Side-chain replacements in a nanobody against carbamoyl phosphate synthase

The target was the MGS-like domain of the carbamoyl phosphate synthase large chain from Macrococcus caseolyticus.

Target sequence: LQVKDHGTVLITVADKDKAEALGLAKRFHEVGYRIMATSGTAKLLKENDIPVVEVSKIGNEFNLLDVIRDGHVQIVINTMTKGKQIERDGFQIRRDSVDNGVPCLTSLDTARALLEVIESMTFNMNQM

Starting nanobody, numbered sequentially: EVQLVESGGGLVQAGGSLRLSCVASGITISNRWLAWYRQPPGNERDWVATIFLGLADYADSVKGRFTVSRDNAKNTLYLQMNSLEPEDTATYYCWDWDSRIWGQGTLVTVSS

Structure prediction before any mutation:
């Protein structure tokens, strides 16, 4: 698992997770991460004045898989709820993330733990 | 050395339009995360718009009125501002996320 002190995080989370994800997104932004998000998540971030770029869901031209495949994303956070289409989408996201060496985190607890590591690295590496 | 130079600000009446420019040197703006921020008098800098590749997004306060774009051949980022309101009065800055460089800013004053 390669963790960088800066980059772009792609956030696509279930509705029940959006409030907690907002807090994590603020912290990612504070350490210098750029944020990409799918529509519902992006809307919440914009409403809270967090800089974000919305990416399309799977099935549209130039979608979230394209940004993963093209190397534009360093961390993926995906907590989408179960459903037949959502399960297929989640599998594609995880597969493409693995194929491109991008950590794909499926719980906000794991995302928080990684963010704490990044915050520690940012303080240390910025002094070098 | 990375430099960002904003221009195009000025005095405009409410309802008017301006186009701001941010000329970059020391970097090629294609494929970079670039943003516009603004600082109203006596206030903190506020996010206005972000552009990455063909993707752009905006703060709610400017959505539908402002458009961010770039011209890769001129290495220039633009902010088209329409239907300006007095609340848009601010110094506008461009920002490059990777180099963490601000420009010097360009002042926009919107009179009622």
């Amino acid at each position: 698992l390669q963790v960088k002190d800066h980059g772009t995080v792609l956030i696509t989370v279930a509705d029940k997770d959006k409030a907690e994800a907002l807090g994590l997104a603020k912290r990612f932004h504070e350490v210098g991460y750029r944020i990409m998000a799918t529509s519902g998540t992006a809307k919440l971030l914009k409403e809270n004045d967090i800089p974000v770029v919305e990416v399309s869901k799977i099935g549209n031209e130039f979608n979230l898989l394209d940004v993963i495949r093209d190397g534009h994303v360093q961390i993926v956070i995906n907590t989408m709820t179960k459903g037949k289409q959502i399960e297929r989408d989640g599998f594609q996201i995880r597969r493409d993330s693995v194929d491109n060496g991008v950590p794909c985190l499926t719980s906000l607890d794991t995302a928080r733990a990684l963010l704490e590591v990044i915050e520690s690295m940012t303080f240390n590496m910025n002094q070098m | 050395e990375v430099q960002l130079v904003e221009s195009g600000g000025g005095l405009v009446q409410a309802g008017g339009s301006l186009r701001l420019s941010c000329v970059a040197s020391g970097i090629t703006i294609s494929n970079r995360w670039l943003a516009w921020y603004r600082q109203p008098p006596g206030n903190e800098r506020d996010w206005v718009a972000t552009i990455f590749l063909g993707l752009a997004d905006y703060a709610d306060s400017v959505k539908g009125r402002f458009t961010v774009s770039r011209d890769n051949a001129k290495n220039t980022l633009y902010l088209q501002m329409n239907s300006l309101e007095p609340e848009d009065t601010a110094t506008y800055y461009c920002w490059d996320w990777d180099s963490r460089i601000w420009g010097q800013g360009t002042l926009v004053t919107v009179s009622s």

Nothing was measured in the laboratory; all structures and effects on binding were computed predictions.

The first variant carried R100S in CDR3, and predicted binding was greatly reduced against the starting design, our initial reference. The binder's Arg100 had donated a hydrogen bond to the backbone of target Val31. With serine, the nanobody could not be placed reliably, perhaps because such a short side chain could not reach that backbone.

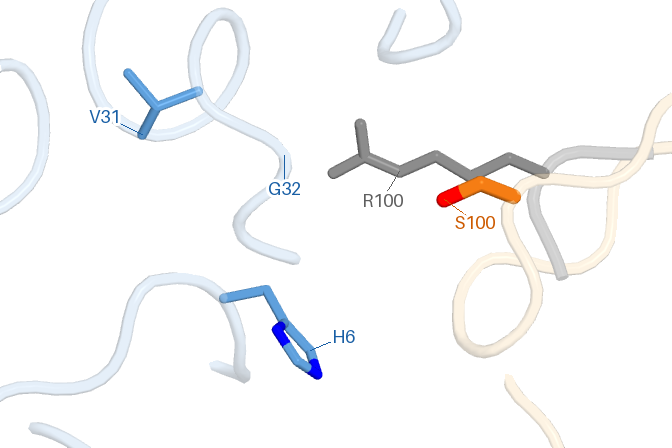
R100S near target His6, Val31 and Gly32, with the old side chain gray, the new one orange and target residues blue. These views use one predicted model apiece and draw its polar contacts as dashes; only those that persist from model to model count as bonds in the text.

Next came L55V with Y58R, which reduced predicted binding. In CDR2, Leu55 had rested against target Val53 and Phe62, while Tyr58 only grazed target Lys46. No dependable arrangement emerged. A smaller hydrophobic side chain or a positive charge near the lysine could have been responsible.

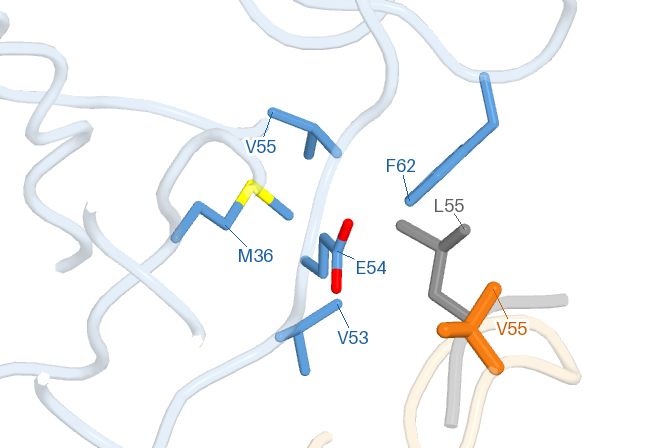
L55V beside target Met36, Val53 and Phe62.

Combining W33L with D57S reduced predicted binding sharply. Trp33 in CDR1 had hydrogen-bonded to target Thr8 and lain against Arg34, Met36 and Val53. The binder's Asp57 had formed a salt bridge with target Lys46 and a hydrogen bond to the Glu54 backbone. The complex became uncertain, and either loss might explain that.

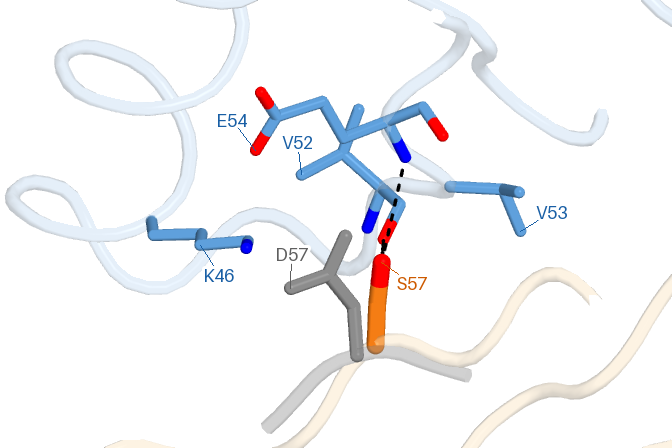
D57S beside target Lys46, Val53 and Glu54.

With L55W alone, predicted binding was reduced. The leucine's contacts with target Val53 and Phe62 gave way to no clear binding mode. Tryptophan is also hydrophobic, so size and shape probably mattered here.

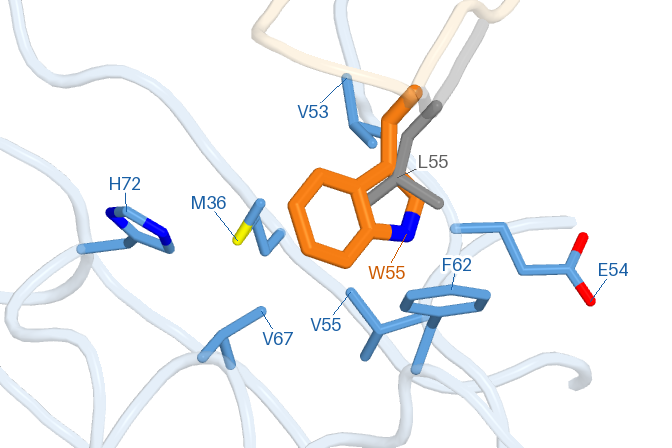
L55W among target Met36, Val53, Phe62 and Val67.

The pair N31D and G54Y improved predicted binding. Binder position 31 made no lasting contact before or after. At position 54, where glycine had held nothing steadily, tyrosine lay against target Phe62, Val67 and His72 and hydrogen-bonded to Asp70 and the Val67 backbone. The nanobody shifted, bringing its Phe52 onto target Arg34 and its Leu55 onto Met36, while its Trp33 and Trp47 gave up some packing. Tyrosine seemed the likelier contributor, although the replacements were not separated. Both entered the new reference.

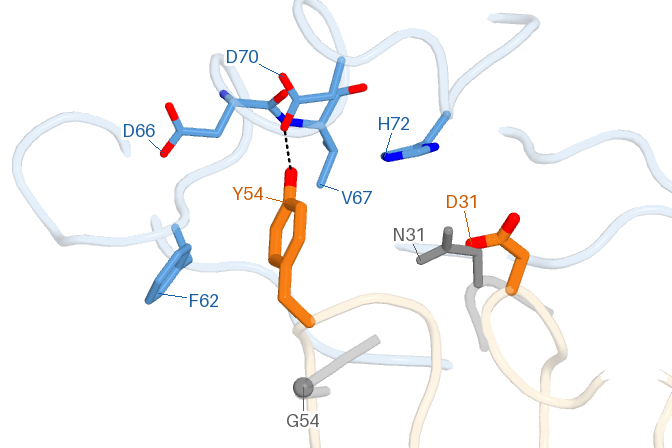
G54Y and N31D, with target Phe62, Val67, Asp70 and His72.

On that background, L53E reduced predicted binding. The binder's Leu53 had leaned on target His72, which glutamate only brushed. The nanobody moved, and although its Trp33 and Trp47 gained packing, its Tyr54 lost the packing against target Val67 and the hydrogen bond to Asp70. A carboxylate apparently made a poor substitute for nonpolar surface.

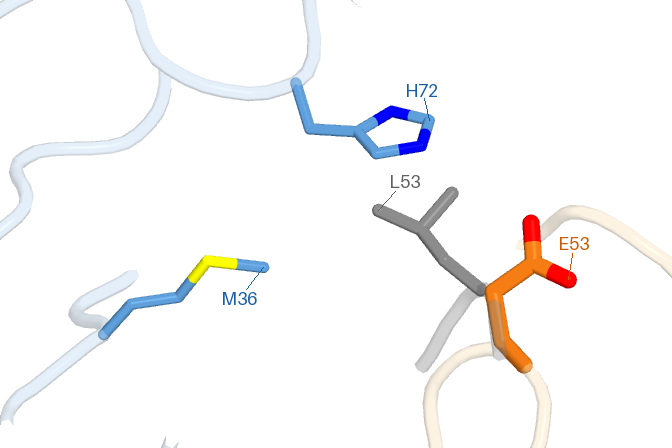
L53E beside target Met36 and His72.

Predicted binding was strongly reduced by L53A together with D57Y. These removed the leucine touching target His72 and the charge paired with target Lys46, and no convincing complex remained. Their shares of the effect could not be told apart.

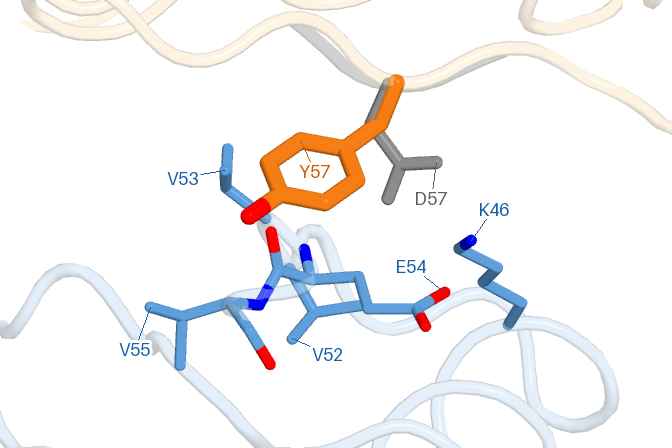
D57Y near target Lys46 and Glu54, with the variant laid onto the earlier design's pose.

The single replacement L53G greatly reduced predicted binding. Glycine left no side chain to cover target His72 and may also have loosened CDR2, and the nanobody's position became uncertain.

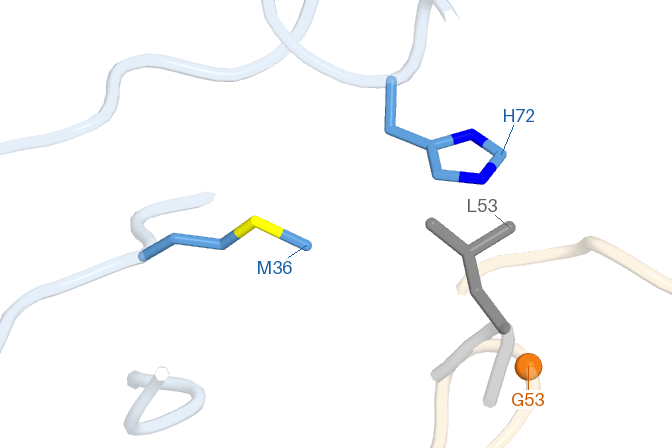
L53G beside target Met36 and His72.

When T50S was joined with L55Y, predicted binding was much reduced. The binder's Thr50 had touched target Val53, and its Leu55 both Met36 and Val53. The variant had no reliable placement. Losing a methyl group, adding a bulky ring, or both may have spoiled the fit to this nonpolar strand surface.

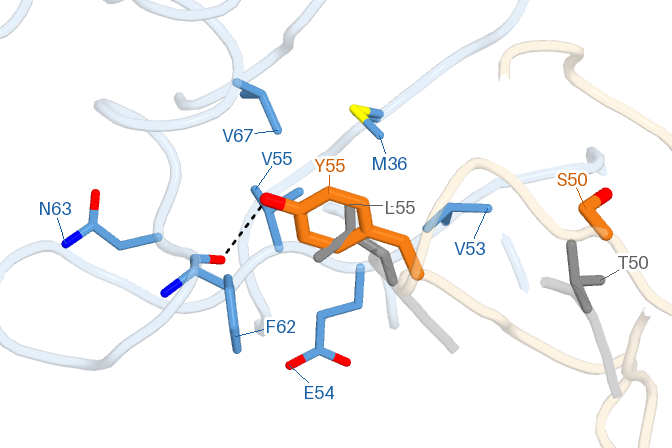
L55Y and T50S near target Met36, Val53 and Phe62.

D57V on its own reduced predicted binding severely. Valine's side chain could supply neither the salt bridge to target Lys46 nor the hydrogen bond to the Glu54 backbone, and no settled complex was found. Those interactions appeared to outweigh any repulsion between the aspartate and target Glu54.

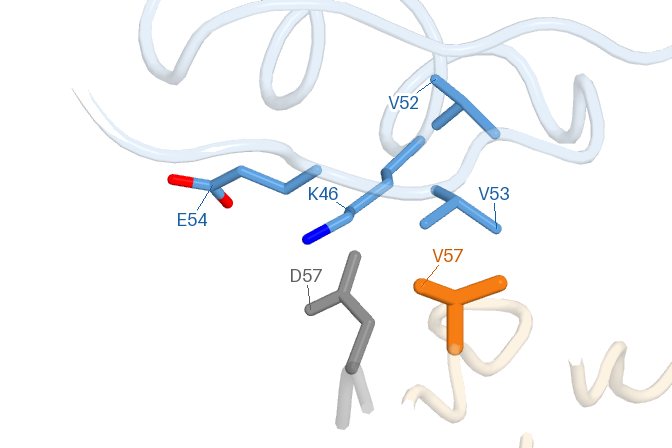
D57V beside target Lys46, Val53 and Glu54.

In CDR3, W97I improved predicted binding. Tryptophan had spread over target His29, Gly32, Tyr33 and Arg34, whereas isoleucine kept only His29 and Arg34. Elsewhere, the binder's Trp95 now met target Pro51, its Arg100 hydrogen-bonded to the His29 backbone, and its Lys63 no longer sat near the like-charged target Lys46. The smaller side chain may have let the loop settle better. This variant became the reference.

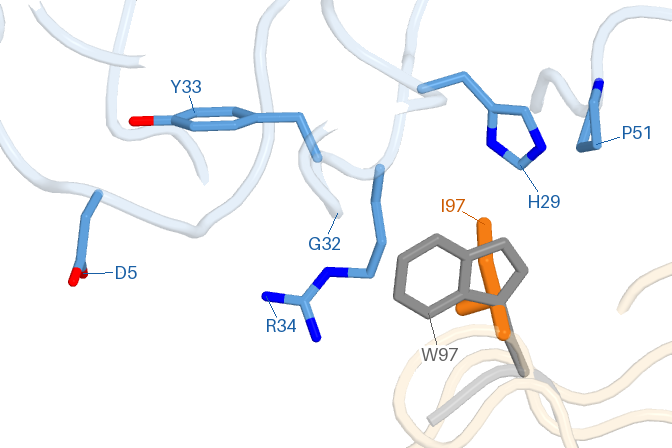
W97I among target His29, Gly32, Tyr33, Arg34 and Pro51.

D31N and Y54G, which restored two starting residues, left predicted binding greatly reduced. The ring against target Phe62, Val67 and His72 was gone, along with its hydrogen bond to Asp70, and the binding mode became unclear. This again pointed toward the binder's Tyr54, though an indirect role for its Asp31 remained possible.

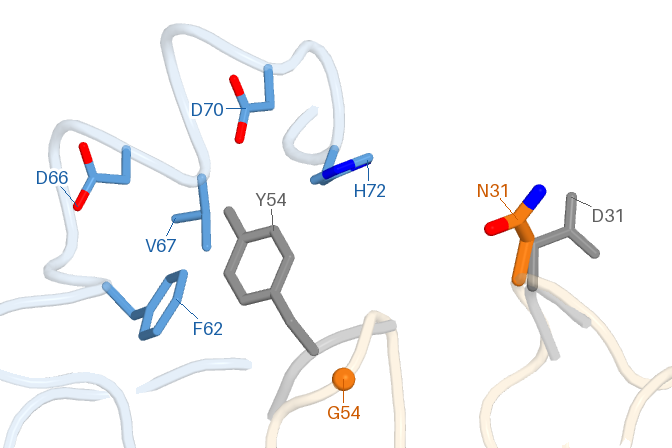
Y54G and D31N with target Phe62, Val67, Asp70 and His72, the variant laid onto the earlier design's pose.

With D98E, predicted binding was sharply reduced. The binder's Asp98 had formed a salt bridge with target Arg34. Glutamate kept the charge yet gave no trustworthy complex, suggesting that this site had little tolerance for an extra methylene group.

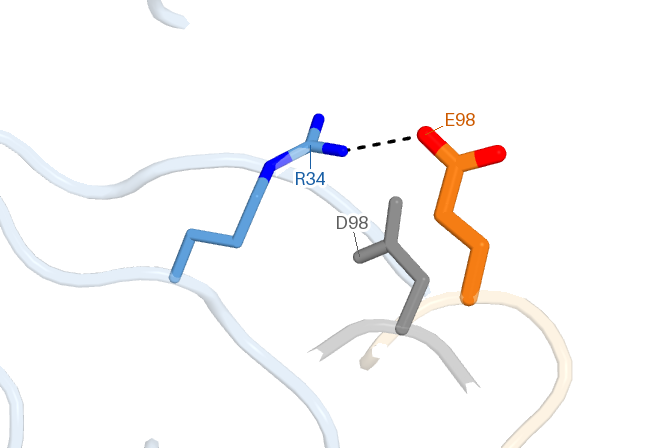
D98E beside target Arg34.

R100Q reduced predicted binding. The arginine's hydrogen bond to the backbone of target His29 disappeared, glutamine found no stable partner, and the binder's Lys63 again approached target Lys46. Glutamine can donate hydrogen bonds too, so arginine's reach or charge probably counted.

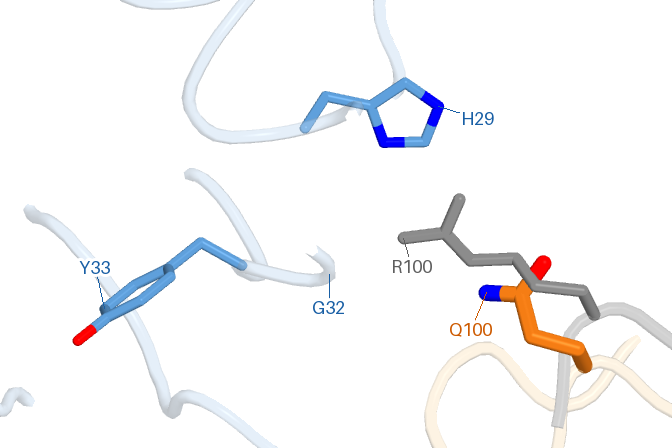
R100Q near target His29, Gly32 and Tyr33.

Together, Y54F and R100G reduced predicted binding by a wide margin. Phenylalanine lacked the hydroxyl that had bonded to target Asp70, and glycine lacked the side chain that had reached target His29. With both changed and the complex poorly defined, the hydroxyl's own worth stayed unknown.

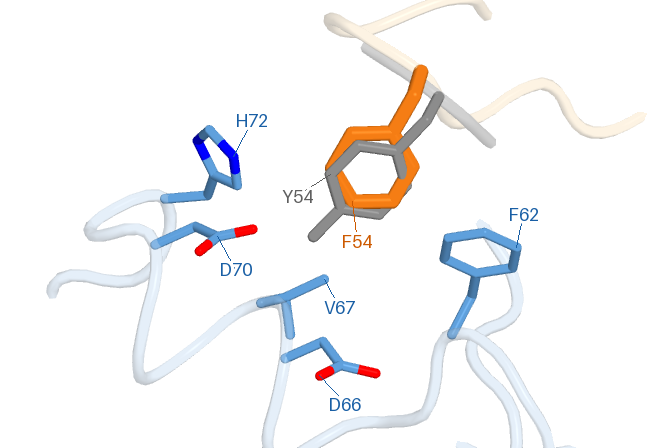
Y54F among target Phe62, Val67, Asp70 and His72.

With L53Y, predicted binding was improved, and the replacement was kept. Like leucine, tyrosine rested on target His72, possibly offering the imidazole a broader, flatter partner. Around it, the binder's Tyr54 gained a hydrogen bond to the backbone of target Asp66, its Leu55 reached target Val55, and its Phe52 met target Val53 as its Thr50 lost that contact.

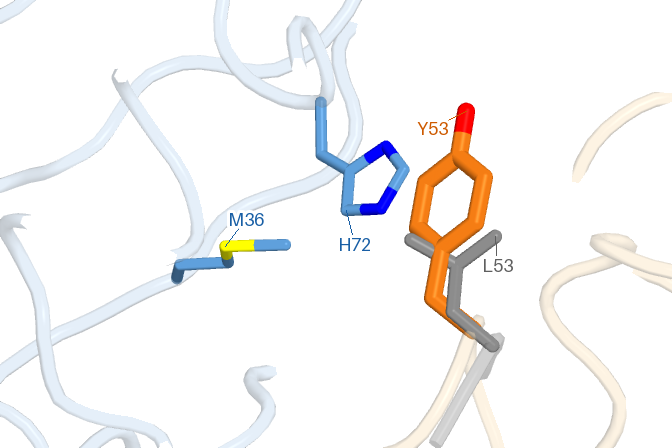
L53Y beside target Met36 and His72.

That variant was the best overall. It carried N31D, L53Y, G54Y and W97I, and its predicted binding was greatly improved over the start, with a confidently modelled interface.

Final nanobody: EVQLVESGGGLVQAGGSLRLSCVASGITISDRWLAWYRQPPGNERDWVATIFYYLADYADSVKGRFTVSRDNAKNTLYLQMNSLEPEDTATYYCWDIDSRIWGQGTLVTVSS

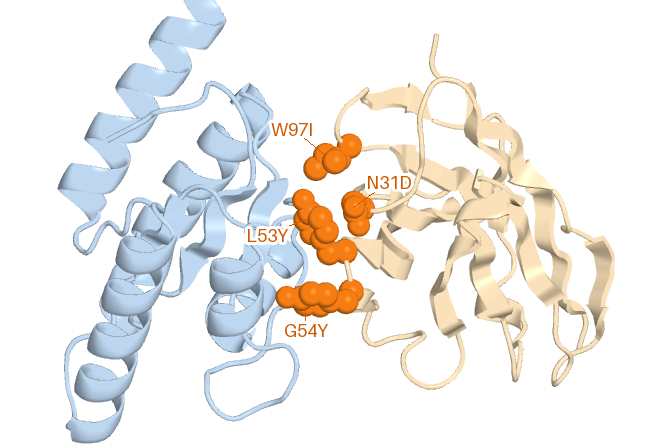
The whole final complex, with the target pale blue, the binder pale orange and side chains that differ from the start as orange spheres.

So what did this target want from a binder? In CDR2, the predictions favored tyrosine at position 53 against target His72, and tyrosine at 54, introduced alongside Asp31, to cover target Phe62 and Val67 and bond to Asp70. They favored a medium-sized leucine at binder position 55 over target Met36 and Val53, and aspartate at 57 facing target Lys46. In CDR3, they preferred isoleucine to tryptophan at 97, with aspartate at 98 for target Arg34 and arginine at 100 to reach the target backbone. The binder's aromatic Trp33, Trp47, Phe52 and Trp95 added packing, though none was varied alone.

The predictions argued against glycine or glutamate at binder position 53, tryptophan at 55, giving up the aspartate at 57, lengthening the acid at 98, and shortening the arginine at 100. Overall, they favored aromatic rings around target His72, moderate bulk at binder positions 55 and 97, and charged side chains long enough to meet their partners and no longer.